# Mutating a nanobody against protease inhibitor Inh

The target is protease inhibitor Inh from *Hasllibacter halocynthiae*.

Target sequence: MTRAPALLLVLLAALPAAAQQSLTPDEFLDRLAPGSAIFAYPGDGDFIGAEEFLSRERSIYAHHDGTCAVGFLSVEGPQLCFDYPDLAPGQTRHCWWPFEDGGALFVRSVDDPSHVQEVTPSDVPVACEGRPTA

Starting nanobody, numbered sequentially along the chain: QVQLQESGGGLVQAGGSLRLSCAASGTIRGIVAEGWYRQAPGKEREFVATIILSDKTYYADSVKGRFTISRDNAKNTVYLQMNSLKPEDTAVYYCAVINLALPPRKYWGQGTQVTVSS

Structure prediction before any mutation:
Amino acid sequence: MTRAPALLLVLLAALPAAAQQSLTPDEFLDRLAPGSAIFAYPGDGDFIGAEEFLSRERSIYAHHDGTCAVGFLSVEGPQLCFDYPDLAPGQTRHCWWPFEDGGALFVRSVDDPSHVQEVTPSDVPVACEGRPTA
Amino acid sequence: QVQLQESGGGLVQAGGSLRLSCAASGTIRGIVAEGWYRQAPGKEREFVATIILSDKTYYADSVKGRFTISRDNAKNTVYLQMNSLKPEDTAVYYCAVINLALPPRKYWGQGTQVTVSS
Repeated sequence: MTRAPALLLVLLAALPAAAQQSLTPDEFLDRLAPGSAIFAYPGDGDFIGAEEFLSRERSIYAHHDGTCAVGFLSVEGPQLCFDYPDLAPGQTRHCWWPFEDGGALFVRSVDDPSHVQEVTPSDVPVACEGRPTA
Repeated sequence: QVQLQESGGGLVQAGGSLRLSCAASGTIRGIVAEGWYRQAPGKEREFVATIILSDKTYYADSVKGRFTISRDNAKNTVYLQMNSLKPEDTAVYYCAVINLALPPRKYWGQGTQVTVSS
């Protein structure tokens, strides 16, 4: 006796997969460069840092501790990578997967995928001492 | 140089309401986020509410539905409307901003005391 298998495939469709959309690095930069972005924790909006994108390849980064650094951007497949050669060892390179969710912009850390930052565009330049002008 | 002046604190009975204000002056053009934090004696400072340039707001779970953050850009002032106050809301409340025209960190006010009596 072969009964039709229980077709229980309906129940998991309630997952919120439709809320997040991957962005290519170029799509992400199209929204932000040139310009600034504020990076924050998604749950409480607590400030992590700010990036001024001088171009698609250069930035000024300011951390919540007041540290400022020149950033160099590269597109590496689906990843947007930032290199900050003036920061301490182990802090010089960070790669991210950009995405959007409900109209908001986010980045997910490649090195720690549980780490997500919310990105808010701004037209306010980042003020740092020793800021490059070129 | 940004200066933040909190006001509106005081003593109130449980179930009552207060409105805190934070007036910003000095280098204000760079402000991109504004928030309220609180610290009870012997406890760590905790997040209460934030409003960012897009007017998106964030609230701690303990205050959702009771507190409302808002901003009046003409007055460079952010408000915290606190309703249905409880004794556990007793704390010093601090205003803070993120200002990109200065080193981009939190810049703090002096704090205002809120005491909720039972």

All structures and binding outcomes here are computed predictions, with no experiments behind them.

## Leu102→Tyr

What does Leu102→Tyr do to binding? It leaves predicted binding about the same, so the starting design remains the baseline.

In the nanobody's CDR3, Leu102 only grazes the target's Ala127. Tyrosine packs against Ala127 and Glu129 and hydrogen bonds to the glutamate. These peripheral contacts may be too exposed to water to add much.

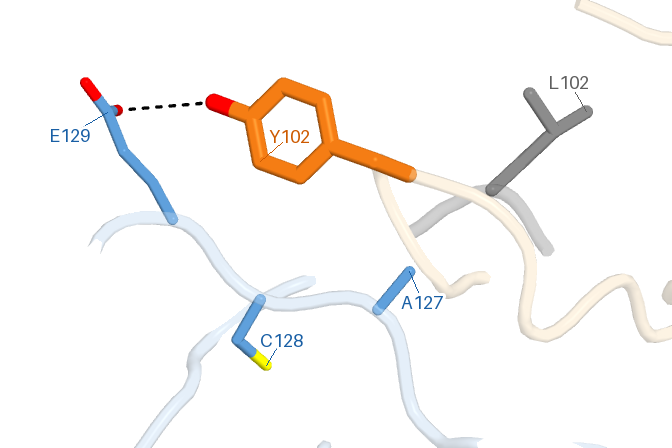
Leu102→Tyr beside target Ala127, Cys128 and Glu129, with the old side chain gray, the new one orange and the target's residues blue. In every panel, a dashed line is a polar contact in that particular model; the text follows the consensus of the predictions, so the two can differ.

## Ala33→Ile and Ser54→Asp

Is Ala33→Ile with Ser54→Asp an improvement? No, it is a predicted regression.

Neither Ala33 in CDR1 nor Ser54 in CDR2 holds a steady target contact, and the mutant has no reliable docked position. An added negative charge could be unwelcome near this acidic target, but the pair doesn't isolate either mutation.

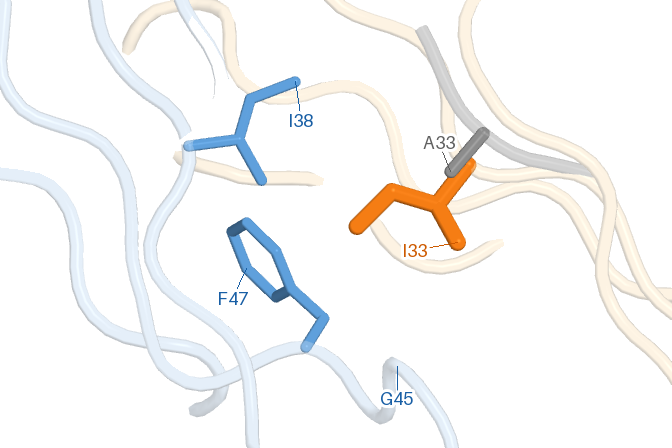
Ala33→Ile, laid onto the baseline's pose, with target Ile38, Gly45 and Phe47.

## Tyr58→Ile and Pro104→Thr

Do Tyr58→Ile and Pro104→Thr leave binding unchanged? No, predicted binding goes down.

Tyr58 in CDR2 lies against the target's Asp44 and Gly45 and hydrogen bonds to Glu118, while Pro104 in CDR3 rests on target Ala62. The mutant's placement is uncertain. Isoleucine cannot make that hydrogen bond, and threonine may loosen CDR3, so either could contribute.

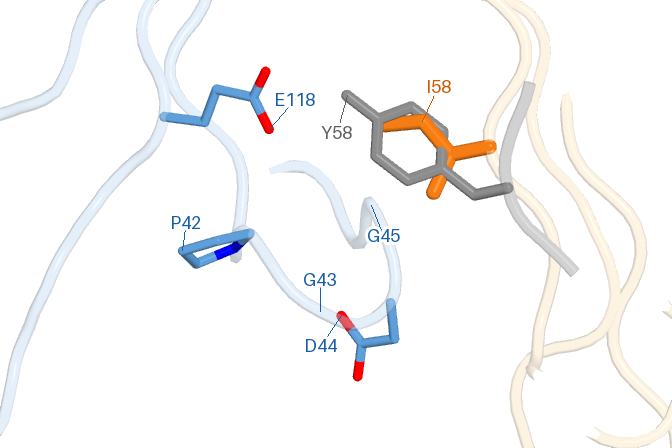
Tyr58→Ile near target Pro42, Asp44, Gly45 and Glu118.

## Arg105→Lys and Lys106→Leu

What are Arg105→Lys and Lys106→Leu likely to do to binding? They likely diminish it.

Both sit in CDR3, where Arg105 brushes the target's His64 and Lys106 forms a salt bridge with its Asp46. No dependable binding mode emerges. The first mutation preserves charge, so leucine's inability to pair with Asp46 is the more natural suspect.

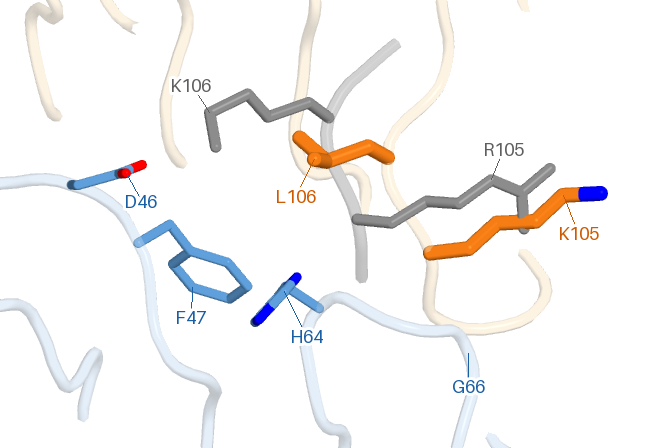
Arg105→Lys and Lys106→Leu with target Asp46, Phe47, His64 and Gly66.

## Leu100→Phe

Would you expect Leu100→Phe to loosen the nanobody's hold? Yes, the modelled hold loosens.

Leu100 in CDR3 nestles among the target's Ile38, Ala50, Val124 and Val126, and its backbone hydrogen bonds to that of Ala127. The mutant cannot be placed with confidence. Phenylalanine is also hydrophobic, which suggests that this patch cares about side-chain shape.

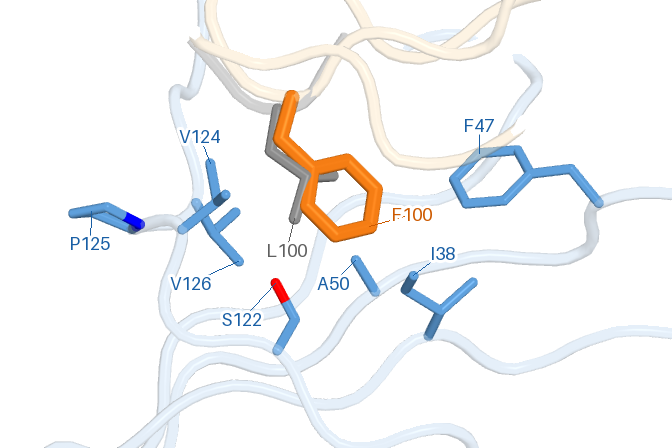
Leu100→Phe among target Ile38, Phe47, Ala50, Val124 and Val126.

## Arg29→Ser

Would Arg29→Ser be worth keeping? Yes, predicted binding improves, and this mutant becomes the baseline.

Arginine and serine alike make only glancing contact with the target's Val124 from this CDR1 position. The contacts don't explain the gain.

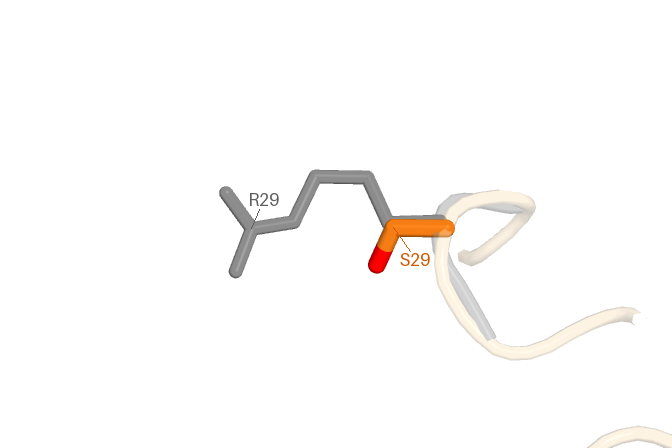
Arg29→Ser, with no target residue close enough to be drawn.

## Gly30→Ile and Ile98→Asp

What do Gly30→Ile and Ile98→Asp do to binding? They severely impair it in the prediction.

Gly30 in CDR1 skims the target's Val124, and Ile98 in CDR3 presses against its Phe47. The mutant finds no convincing fit. Burying a charge against an aromatic ring is probably costly, though replacing a flexible glycine could also strain CDR1.

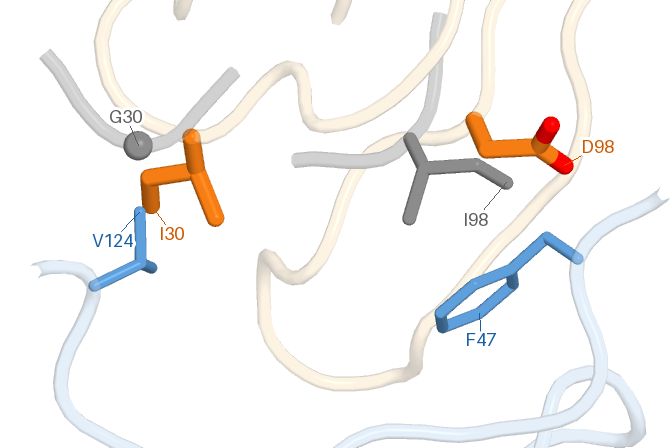
Gly30→Ile and Ile98→Asp with target Phe47 and Val124.

## Thr50→Ile and Ile98→Thr

Does Thr50→Ile with Ile98→Thr improve on the baseline? No, it is a large predicted regression.

Thr50 in CDR2 lightly touches the target's Asp44 and Gly45, and this mutant also lacks a trustworthy pose. It puts a greasy group beside a polar loop and a hydroxyl where Ile98 meets target Phe47. Both are plausible mismatches.

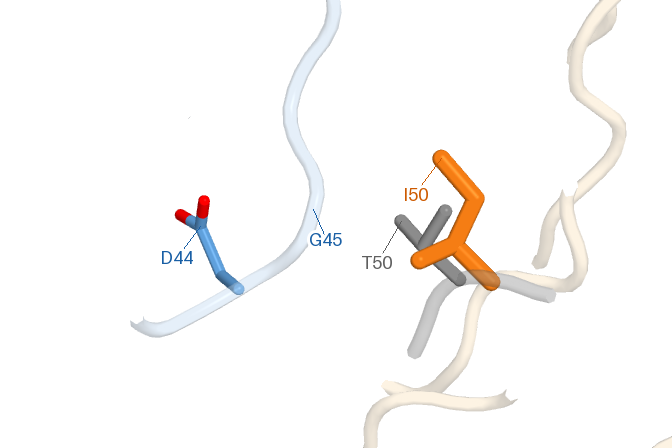
Thr50→Ile beside target Asp44 and Gly45.

## Ile52→Thr

Does Ile52→Thr leave binding unchanged? No, computed binding falls.

Ile52 in CDR2 leans on Thr120 in a target strand, whereas threonine keeps no steady contact. The shorter, more polar side chain apparently cannot supply the same packing.

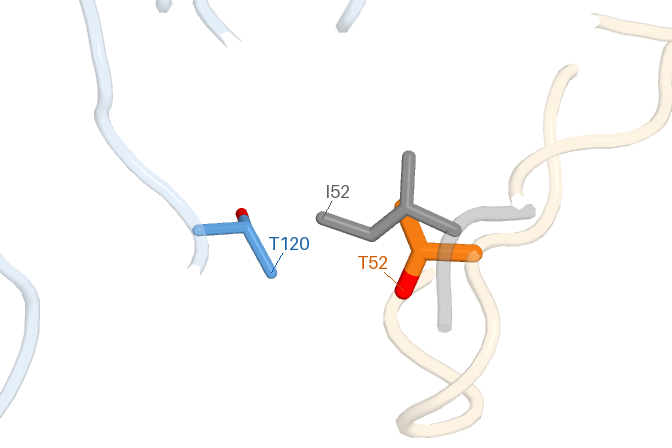
Ile52→Thr near target Thr120.

## Val32→Leu and Lys56→Arg

What are Val32→Leu and Lys56→Arg likely to do? They likely weaken binding a great deal.

Val32 in CDR1 fits against the target's Ile38 and Val124, and Lys56 in CDR2 forms a salt bridge with its Glu118. The mutant's docking is unresolved. Both mutations preserve chemistry but add bulk, hinting that at least one site has little room to spare.

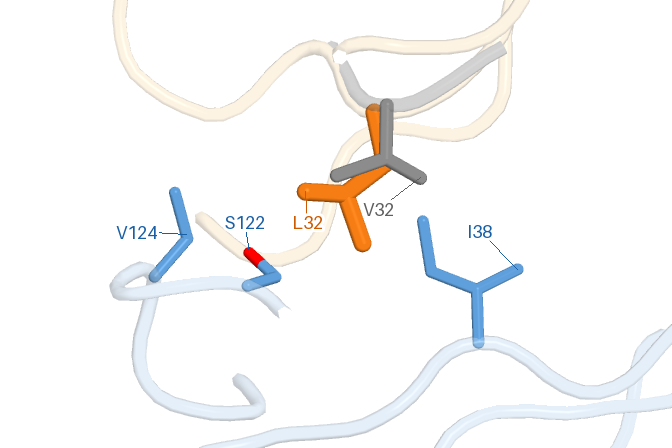
Val32→Leu with target Ile38, Ser122 and Val124.

## Ile52→Ala and Tyr58→His

Would you expect Ile52→Ala and Tyr58→His to loosen the hold? Yes, the predicted hold is far weaker.

No clear binding position survives these CDR2 mutations. Alanine is probably too short to replace Ile52 against the target's Thr120, and histidine may not reach Glu118 while covering Asp44 and Gly45 as Tyr58 does.

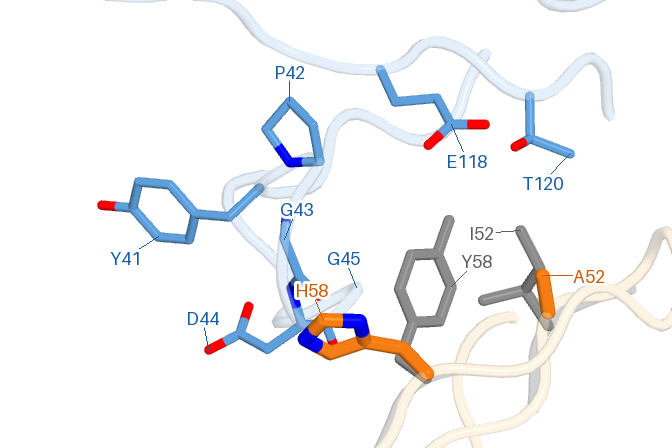
Ile52→Ala and Tyr58→His, laid onto the baseline's pose, with target Asp44, Gly45, Glu118 and Thr120.

## Arg105→Ser

Would Arg105→Ser be worth adopting? No, predicted binding declines.

Arginine brushes the target's His64, and serine brushes His64 and Gly66, so direct contacts offer little explanation. A positive charge here may help at longer range, since the same target loop carries Asp65.

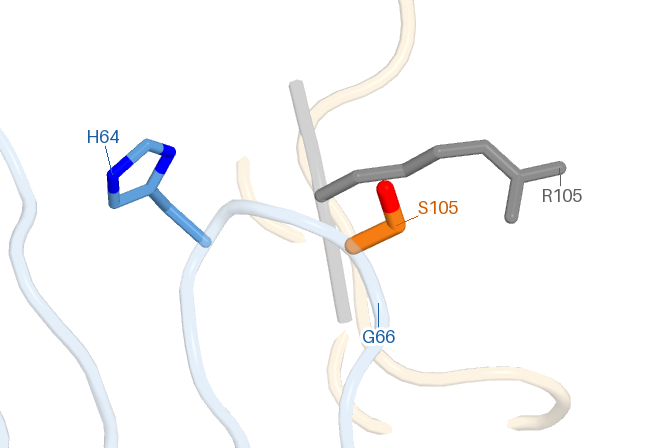
Arg105→Ser near target His64 and Gly66.

## Tyr58→Pro

What does Tyr58→Pro do to binding? It impairs modelled binding.

Proline still sits against the target's Asp44 and Gly45 but loses the hydrogen bond to Glu118. New contacts, from nanobody Ile52 to Gly45 and Lys56 to Thr120, don't make up the difference. This single mutation suggests that tyrosine's reach and hydroxyl matter, although proline may also disturb the backbone.

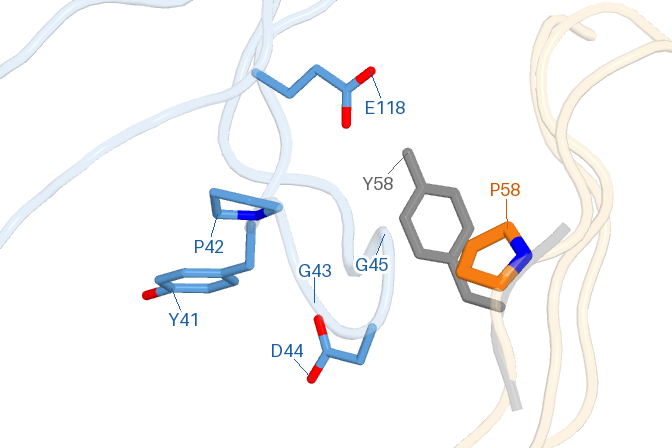
Tyr58→Pro with target Pro42, Asp44, Gly45 and Glu118.

## Leu100→Ile and Lys106→Arg

Is Leu100→Ile with Lys106→Arg an improvement? No, it is predicted to be a step back.

The backbone bond to target Ala127 and the salt bridge to Asp46 both persist. Position 100 still meets Val124 but trades Ala50 for Ile38. Elsewhere, the nanobody's Val32 loses Val124, and its framework Tyr37 loses a hydrogen bond to Asp46. Either altered shape may be nudging its neighbors out of place.

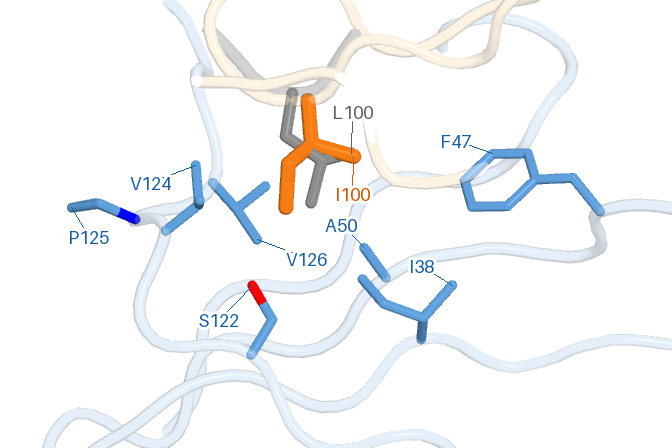
Leu100→Ile among target Ile38, Phe47, Ala50 and Val124.

## Ile52→Leu and Leu100→Val

Do Ile52→Leu and Leu100→Val leave binding unchanged? No, predicted binding drops sharply.

In the baseline, Ile52 meets the target's Thr120 and Leu100 meets its Ala50 and Val124. The mutant has no well-defined pose. Both positions stay hydrophobic, so shape is the probable issue: leucine branches differently from isoleucine, and valine has less reach than leucine.

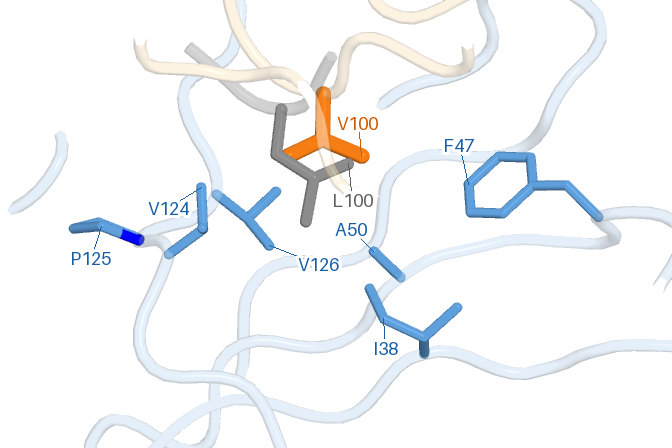
Leu100→Val with target Ile38, Phe47, Ala50 and Val124.

## Ala33→Ile and Ile98→Val

What are Ala33→Ile and Ile98→Val likely to do to binding? They likely enhance it greatly, and this mutant is the new baseline.

Where Ala33 had no steady contact, Ile33 packs against the target's Ile38 and Phe47, while Val98 stays on Phe47. The nanobody's Thr50 gains a hydrogen bond to the Asp44 backbone, Lys56 gains one to Thr120, and Leu53 settles against Ser122. Tyr37 gives up its bond to Asp46.

Trimming position 98 may make room for Ile33 while keeping the patch nonpolar. The earlier Ala33→Ile mutant retained Ile98 and also carried Ser54→Asp, so either difference could explain the contrast.

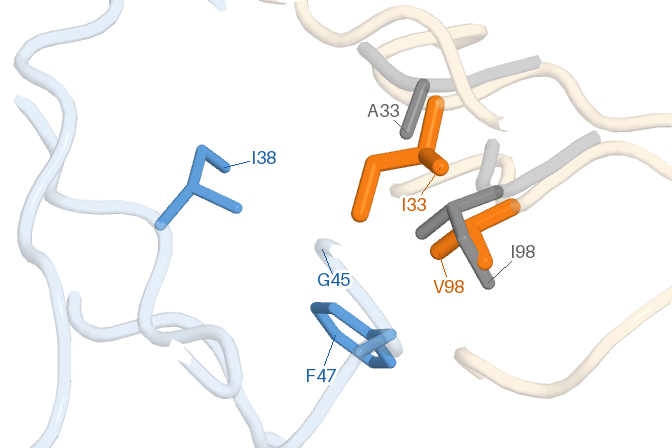
Ala33→Ile and Ile98→Val with target Ile38, Gly45 and Phe47.

## Pro104→Ser and Arg105→Lys

Would you expect Pro104→Ser and Arg105→Lys to loosen the hold? No, the predicted hold tightens, and both mutations are kept.

Pro104 lies against the target's Phe47, Ala62, His63 and Gly66. Serine retains Phe47 and hydrogen bonds to the His63 backbone, which proline cannot do. Lys105 stays positive and lightly touches His64, Asp65 and Gly66. The nanobody's Ile52 gains packing against Ile38 and Tyr58 against Glu118, while Leu100 loses contact with target Phe47. The new hydrogen bond may help, but neither mutation is tested alone.

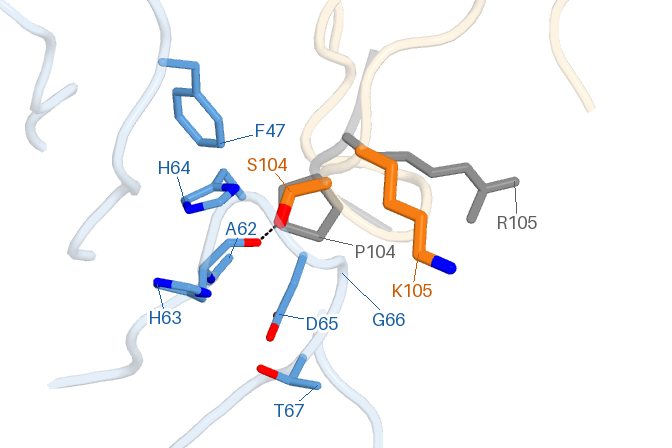
Pro104→Ser and Arg105→Lys with target Phe47, Ala62, His63, His64, Asp65 and Gly66.

## What this target wants

The best design carries Arg29→Ser, Ala33→Ile, Ile98→Val, Pro104→Ser and Arg105→Lys. It is predicted to bind far better than the start, with a confidently modelled interface.

Final sequence: QVQLQESGGGLVQAGGSLRLSCAASGTISGIVIEGWYRQAPGKEREFVATIILSDKTYYADSVKGRFTISRDNAKNTVYLQMNSLKPEDTAVYYCAVVNLALPSKKYWGQGTQVTVSS

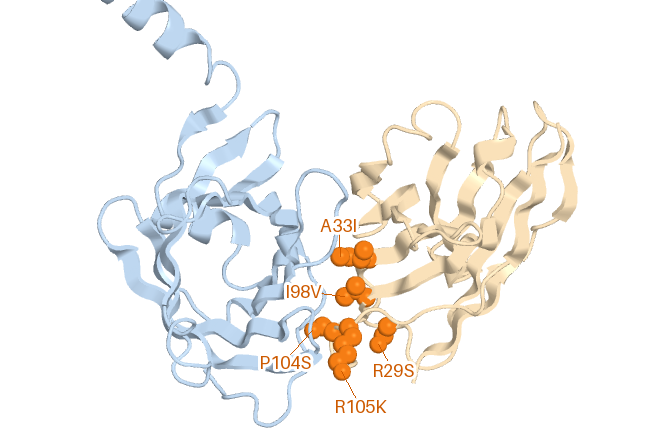
The final complex, with the target pale blue, the nanobody pale orange and side chains that differ from the start as orange spheres.

The predictions favor closely fitted aliphatic side chains over the target's hydrophobic surface. The nanobody's Val32, Ile33, Val98 and Leu100 together cover target Ile38, Phe47, Ala50 and Val124, with Leu100's backbone bonded to Ala127. Ile52 and Leu53 extend the packing to Thr120 and Ser122.

Around that core, they favor polar partners for the target's acids and backbone: Lys56 and Tyr58 for Glu118, Lys106 for Asp46, and small hydroxyl side chains at 50 and 104 for the backbones of Asp44 and His63. The nanobody's own Phe47 also rests on Asp44. Serine is preferred to arginine at 29, and a positive charge seems useful at 105.

The predictions argue against replacing Ile52, Tyr58 or Leu100. With less certainty, because the mutations come in pairs, they also discourage polar residues at 98, extra bulk at 32 or 56, and losing the charge at 106.